Interviewer: The target is cofilin-1-like isoform X1, from Tetrapoda: MASGVVVSDGVIKMFNDMKVPKSSTPEEVKKRKKAVLFCLSEDKKDIILEEGKEILVGDVGRTVDDLYATFVKMLPDKDCRYALYDAIYETKESKKEDLVFIFWAPESALLKSKMIYARSKDAIKKKRTWIMHEF

The starting design is an 81-residue minibinder: QSEEEYFARLLAESARRFGPGGHLEIEMSESMREAALRYMQMSPEELRKISPEARRELFQIMALMAGSPSFREYFARLLAQ

The two are predicted to dock like this:
């Protein structure tokens, strides 16, 4: 199916950076993204990073004392968003860290916006799959 | 503040923000989904063995999942056991 929406290079790079972090120094770890939002461009043709809508690993427990509240506050009441969230958890065997993909479609968002974001989600999923496959 | 009070607050905020007609879709690994379900069934003593940061983050993810109508129904059945 042909899609009119293009996932920007900035979003693709962000997926790669969050999935396979290049840095390992304590200072570099603090600058890693904990959560990022992305959205459709104004003309609805691209999926782009939403500037200023991020949480850094180094901010958690310092300037961000309630991670959930901070994340939910970034989500608009009347429009849709996508998010990527790097969550830690423990299995019976080990502590793990996985990316969570979130599609936010609040009740008060316009129906047209909900439909466009829902259709555009496949473009993100395809890019995410290709990225994980190549690595 | 207890972890139960923290989680209840997260659920209340999630319910307020999402409402009955809101839609939230969450994609996570099967490993993470299994861990979340396991956490839901753990005793308080068992939960204390999980690192504090991992417990809080997973509770946060579960609170976001409660924003999904279909997952809220699933959660309600699970918690009613």
């Amino acid at each position: 199916m042909a899609s009119g929406v293009v996932v920007s290079d900035g979003v693709i790079k962000m997926f790669n950076d969050m999935k396979v972090p290049k840095s390992s120094t304590p200072e570099e770890v603090k600058k890693r993204k904990k959560a990022v939002l992305f959205c459709l461009s104004e003309d609805k043709k691209d999926i782009i990073l939403e500037e200023g809508k991020e949480i850094l690993v180094g901010d958690v427990g310092r300037t961000v004392d309630d991670l959930y509240a901070t994340f939910v506050k970034m989500l608009p009441d009347k429009d849709c968003r996508y998010a990527l969230y790097d969550a830690i958890y423990e299995t019976k065997e080990s502590k793990k860290e996985d990316l969570v993909f979130i599609f936010w479609a609040p009740e008060s968002a316009l129906l047209k916006s909900k439909m466009i974001y829902a259709r555009s989600k496949d473009a993100i999923k395809k890019k995410r799959t290709w990225i994980m496959h190549e690595f | 503040q207890s972890e139960e009070e923290y989680f209840a607050r997260l659920l209340a905020e999630s319910a307020r923000r999402f409402g009955p007609g809101g839609h939230l879709e969450i994609e996570m690994s099967e490993s993470m989904r299994e861990a979340a379900l396991r956490y839901m069934q753990m005793s308080p003593e068992e939960l204390r063995k999980i690192s504090p940061e991992a417990r809080r983050e997973l509770f946060q993810i579960m609170a976001l999942m409660a924003g999904s109508p279909s997952f809220r129904e699933y959660f309600a059945r699970l918690l009613a056991q």

Where do they meet?

Designer: The binder's strand pairs with the target strand carrying F101 and F103. Its first and fourth helices lie against target Y68, while its second helix covers target Y89. Charged target residues, including D77, K121 and R128, border the site. All structures and binding outcomes here are computed, with none of them measured.

Interviewer: The first trial combines R9Y, L10I, F18A and E25D. What happens?

Designer: Predicted binding is essentially unchanged, so the starting design stays. Binder Y9 loses arginine's salt bridge to target D66, and D25 keeps the bridge to target K121 but not K125. Meanwhile, binder I10 adds a backbone hydrogen bond to target Y68, and A18 still touches target W104 while pairing with E107's backbone. Gains and losses may cancel.

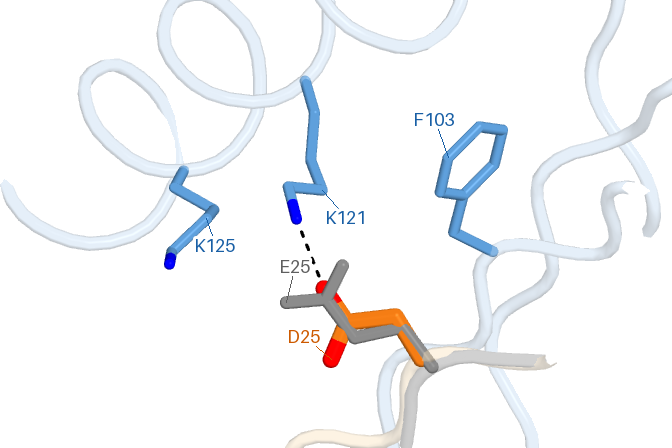
E25D near target F103, K121 and K125, with the old side chain gray, the new one orange and target residues blue. The close-ups each come from a single predicted structure, whose polar contacts are dashed; the discussion ignores those that don't recur across predictions.

Interviewer: And E25D alone?

Designer: It ranks about the same. The shorter acid on the binder's strand still pairs with target F103 and bridges to K121. It no longer reaches target K125, which suggests that bridge is dispensable.

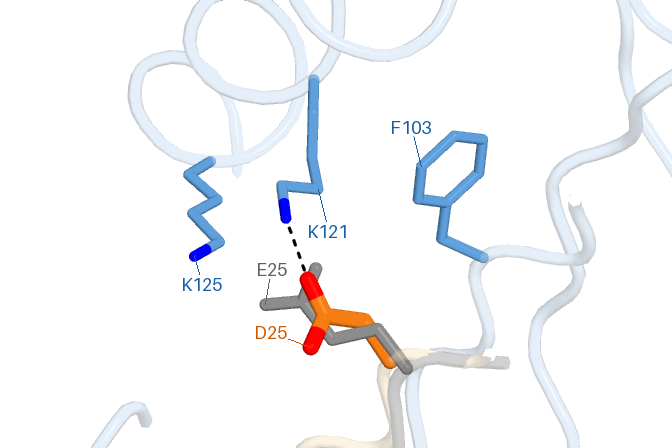
E25D beside target F103, K121 and K125.

Interviewer: What about R38M, in the second helix?

Designer: Computed binding hardly moves. Arginine hydrogen-bonds to the backbone of target E90 and rests against K92. Methionine cannot donate that bond and only grazes target T91 and K92, so these contacts seem to contribute little.

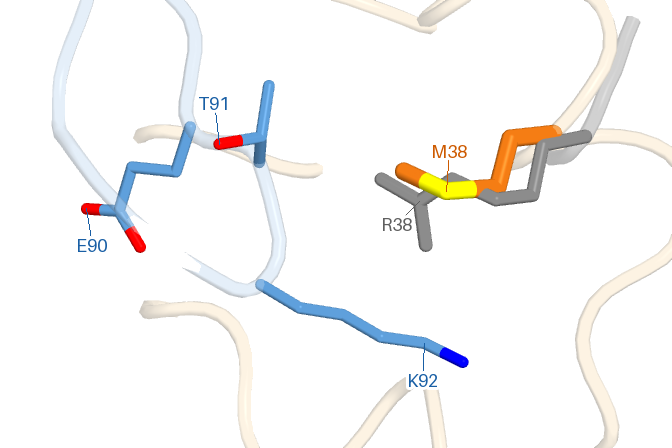
R38M with target E90, T91 and K92.

Interviewer: How does H23F fare on the strand?

Designer: The predicted effect is neutral. Both rings lie against target F103, and the backbone pairing with target A105 survives. Phenylalanine adds some nonpolar contact with A105, apparently too little to matter.

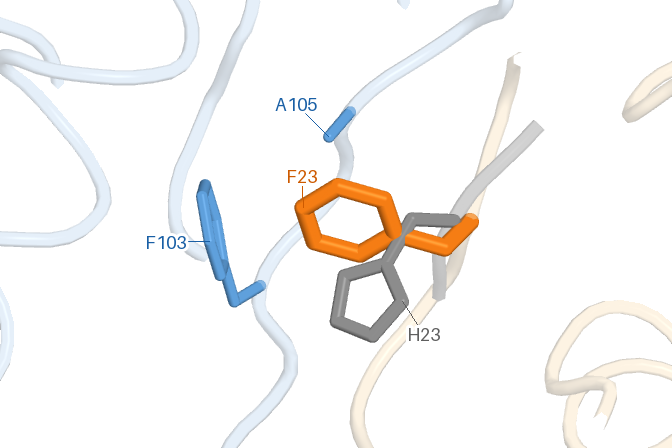
H23F next to target F103 and A105.

Interviewer: What does S31E do?

Designer: It ranks level with the start, which remains the best design so far. At this second-helix position, serine hydrogen-bonds to target Y89. Glutamate gives up that bond, stays against the ring and forms a salt bridge with target K96, plausibly an even trade.

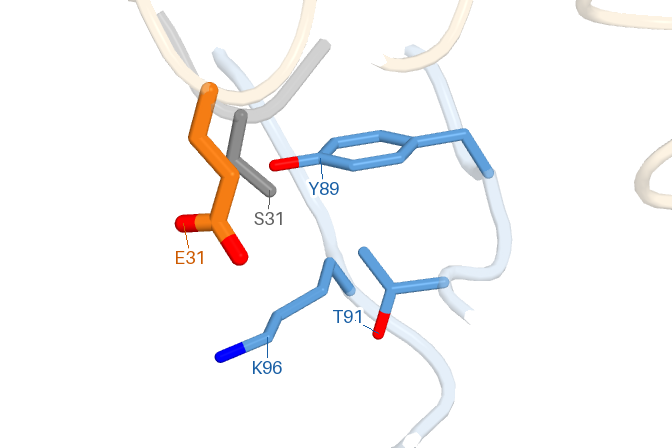
S31E with target Y89, T91 and K96.

Interviewer: And R17K, in the first helix?

Designer: Computed binding goes up, and this becomes the best design so far. Lysine keeps arginine's salt bridge to target D77 and its hydrogen bonds to the backbones of V72 and L75. It leaves target W104 and lies against L75, while binder F18 gains contact with target V72 and binder E13 with target Y68. The slimmer side chain may let the helix settle more closely.

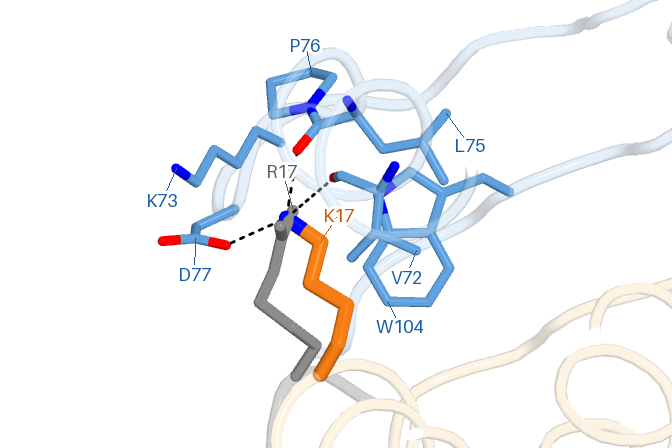
R17K among target V72, L75, D77 and W104.

Interviewer: With K17 in place, what comes of M28Q?

Designer: Predicted binding is sharply reduced. Methionine, in the loop after the binder's strand, only brushes target V100, and glutamine makes no lasting contact. Binder K17 also loses some of its hold on target V72 and L75. So small a direct contact hardly explains the drop, though methionine may support the binder's own shape.

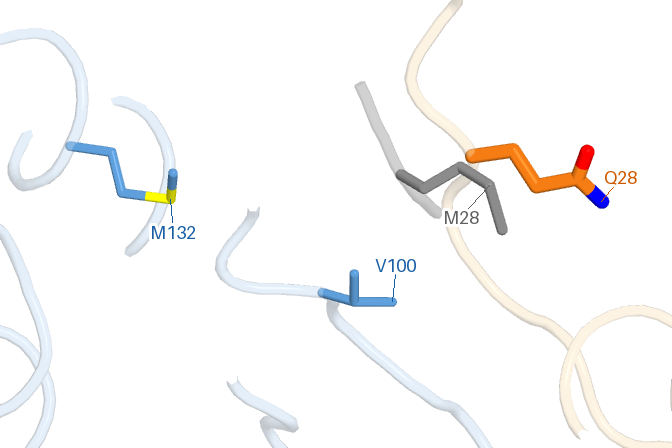
M28Q near target V100 and M132.

Interviewer: Suppose K17R, H23K, S31R and M32Q go in together.

Designer: That design ranks far worse. Binder R17 keeps lysine's contacts, but K23 loses histidine's contact with target F103. Binder R31 puts a positive charge near target K96, and the polar Q32 leaves target V100, though it bonds to D98's backbone. Repulsion and lost nonpolar contact are plausible causes, but the mutations cannot be separated.

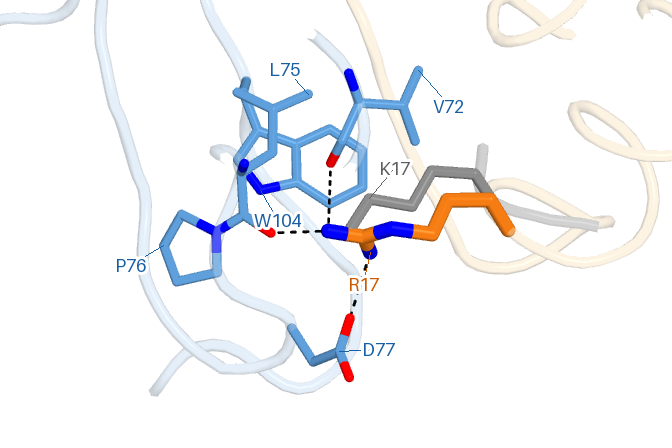
K17R with target V72, L75, D77 and W104.

Interviewer: What about E13S, P20L, E25L and L64M?

Designer: Together they are predicted to bind more weakly. Binder L25 preserves the strand pairing but cannot form the salt bridge to target K121. Binder S13 removes an acid near target D66, yet loses most of its contact with Y68. Binder L20 merely skims target E107, and M64 meets target Y68 and F71 as leucine does. The lost bridge is one suspect among several.

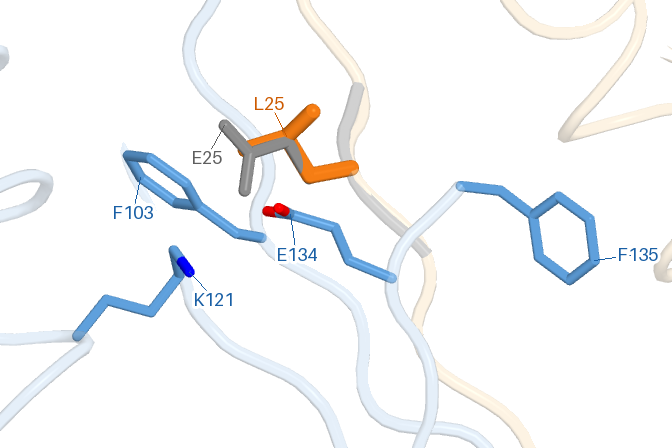
E25L near target F103, K121, E134 and F135.

Interviewer: How does F18D turn out?

Designer: Computed binding goes down steeply. In the best design so far, this first-helix phenylalanine sits against target V72, L75 and W104. Aspartate holds none of them, and binder E13 loses contact with target Y68. A charge is probably costly to bury in this hydrophobic patch.

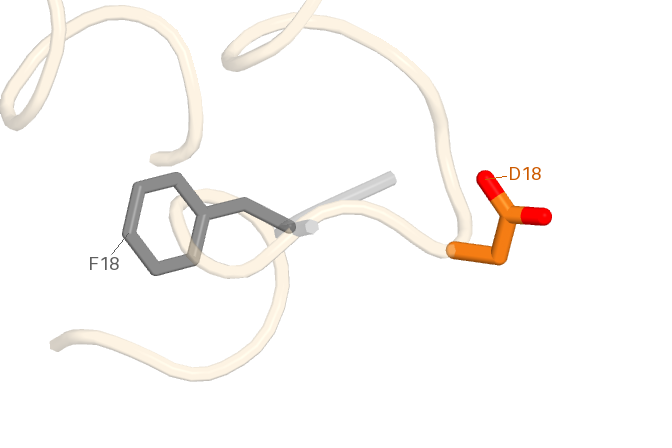
F18D, with the old binder laid onto the new pose and no target residue close enough to draw.

Interviewer: And the longer acid, F18E?

Designer: Its predicted effect is also strongly negative. Glutamate loses the same hydrophobic contacts, and binder K17 again loses its bond to target V72. Since alanine is tolerated here in the first trial, albeit alongside other mutations, the trouble may be the charge more than the missing ring.

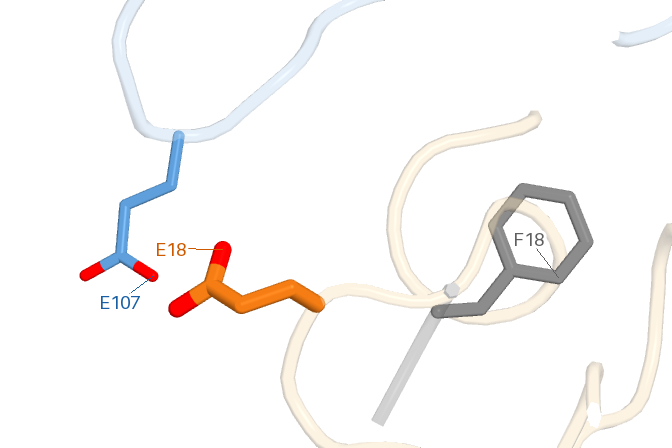
F18E near target E107, with the old binder laid onto the new pose.

Interviewer: What happens with M32L, in the second helix?

Designer: The design is predicted to bind more tightly and takes over as the best design so far. Methionine touches target Y89, D98 and V100, whereas leucine concentrates on Y89 and adds a hydrogen bond to it through the binder's backbone. Binder A63 and L64 gain similar bonds to target Y68, while several contacts with target E90 disappear. Leucine may seat the helices better, though the contacts give no clear explanation.

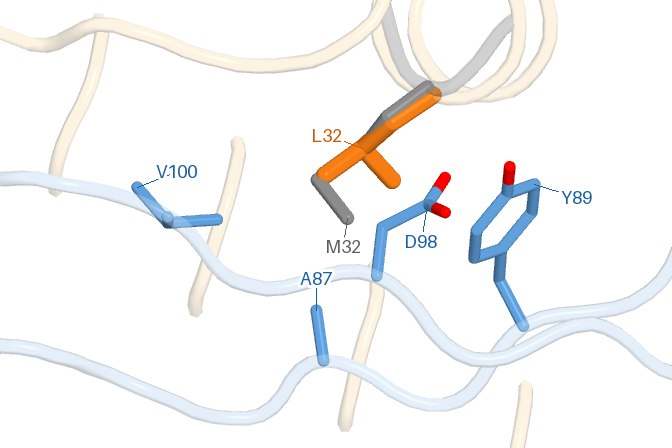
M32L with target A87, Y89, D98 and V100.

Interviewer: Building on K17 and L32, what do L24I, S31A, L32F and Q60I give?

Designer: Predicted binding is reduced. Binder I24 shifts from target W104 to I102, and A31 loses serine's hydrogen bonds to target Y89 and K96. Binder F32 reaches target A87 and D98 but drops the bond to Y89. Binder I60 stays against target L67 and Y68 without glutamine's bond to Y85. Losing these polar contacts may outweigh the added nonpolar surface.

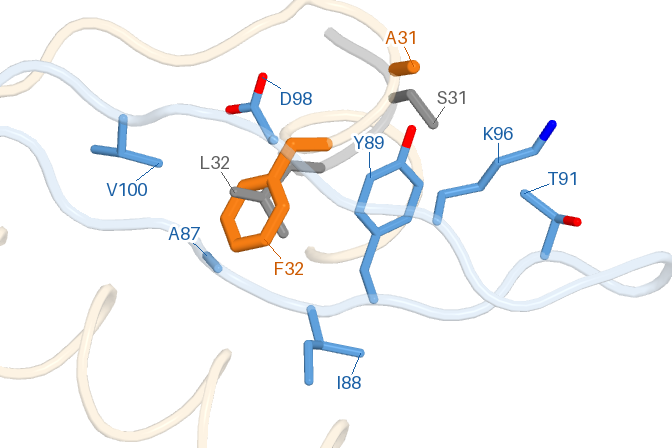
L32F and S31A near target A87, Y89, K96 and D98.

Interviewer: And E25D, E27D, S31D and A63F?

Designer: Computed binding goes down a long way. Yet binder D25 and D27 retain the strand pairing and salt bridges to target K121, K125 and R128, and D31 bridges to target K96. The bulky F63 still meets target Y68, but binder positions 63 and 64 lose their backbone bonds to it. Crowding there is possible, though unproven. E25D alone is neutral in the starting design, making it a less likely cause.

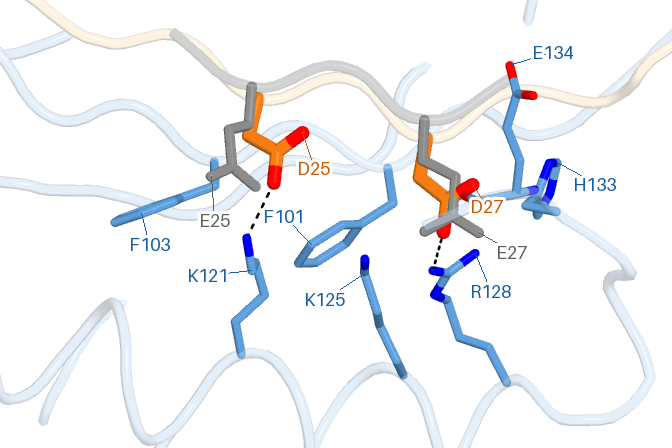
E27D and E25D with target F101, F103, K121, K125 and R128.

Interviewer: What does L24P do to the strand?

Designer: It ranks far worse. Proline still touches target W104, as leucine does, but neighboring binder H23 loses its backbone pairing with target A105. Proline lacks an amide hydrogen and restricts the backbone, so it probably distorts the strand.

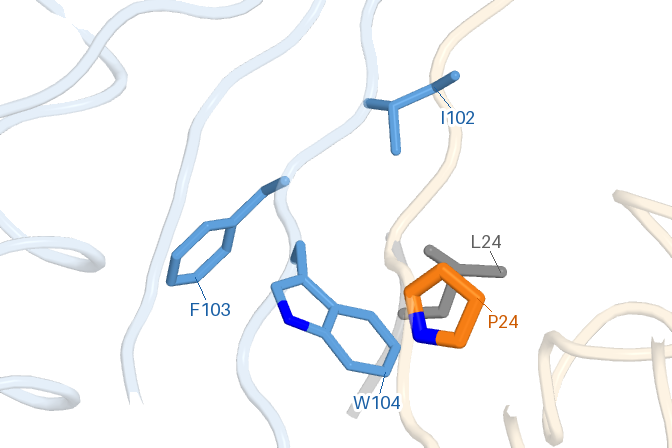
L24P beside target I102, F103 and W104.

Interviewer: How about A54Y, in the fourth helix?

Designer: Predicted binding stays about the same, and the mutation is not kept. Alanine touches only target E90, while tyrosine also spreads over I88, Y89 and K95. However, binder L32 loses its bond to target Y89, and binder E57 its bond to target I88. These losses may offset the larger contact area.

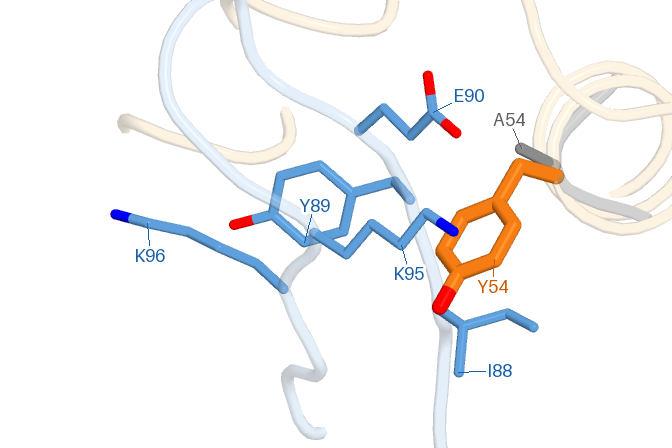
A54Y with target I88, Y89, E90 and K95.

Interviewer: What is the result of E13L, S31E, L58M and Q60F?

Designer: Predicted binding is improved, making this the best design so far. Binder L13 replaces an acid near target D66 with a nonpolar side chain against Y68, A69 and V72. Binder F60 gives up the hydrogen bond to target Y85 but nestles among L67, Y68, F71 and Y85. Binder E31 bridges to target K96, and M58 keeps leucine's contact with target Y89. Fuller hydrophobic coverage around Y68 is a reasonable explanation, especially as S31E is neutral in the starting design, but no single mutation can take the credit.

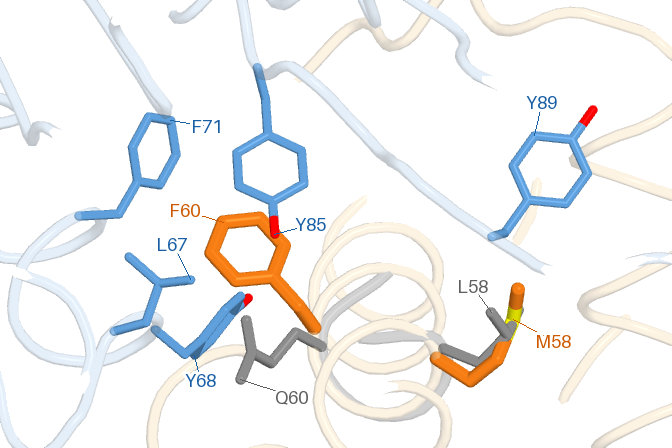
Q60F and L58M with target L67, Y68, F71, Y85 and Y89.

Interviewer: Which design is best overall?

Designer: That one, which carries E13L, R17K, S31E, M32L, L58M and Q60F. It ranks far better than the start, and its interface is predicted with confidence.

Its sequence is: QSEEEYFARLLALSARKFGPGGHLEIEMSEELREAALRYMQMSPEELRKISPEARREMFFIMALMAGSPSFREYFARLLAQ

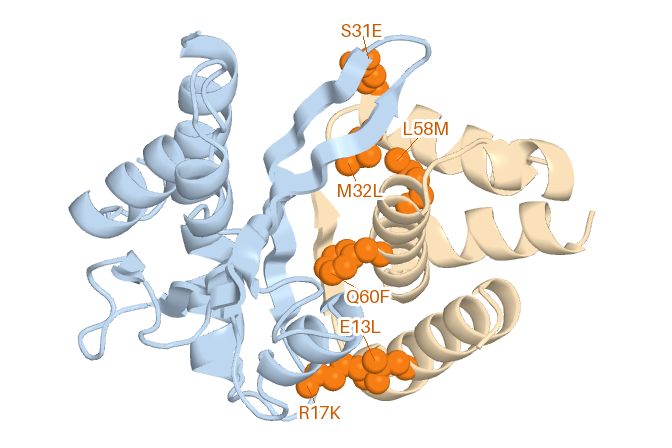
The final complex, with the target pale blue, the binder pale orange and side chains that differ from the start as orange spheres.

Interviewer: So what does this target want from a binder?

Designer: The predictions favor hydrophobic cover around target Y68, F71, V72, L75 and W104, supplied by binder L10, L13, F18, F60 and L64. Beside that patch, lysine at binder position 17 is preferred to arginine for reaching target D77. Leucine at binder position 32 suits target Y89, and methionine is best kept at binder position 28.

They also favor an intact binder strand from 23 to 27, paired with target F101, F103 and A105, with acids at binder positions 25 and 27 facing target K121, K125 and R128. Binder positions 38 and 54 appear more forgiving.

The changes to avoid are acids at binder position 18, proline at 24 and glutamine at 28. A positive charge facing target K96 and a large ring at binder position 63 look doubtful too, though each appears only alongside other mutations.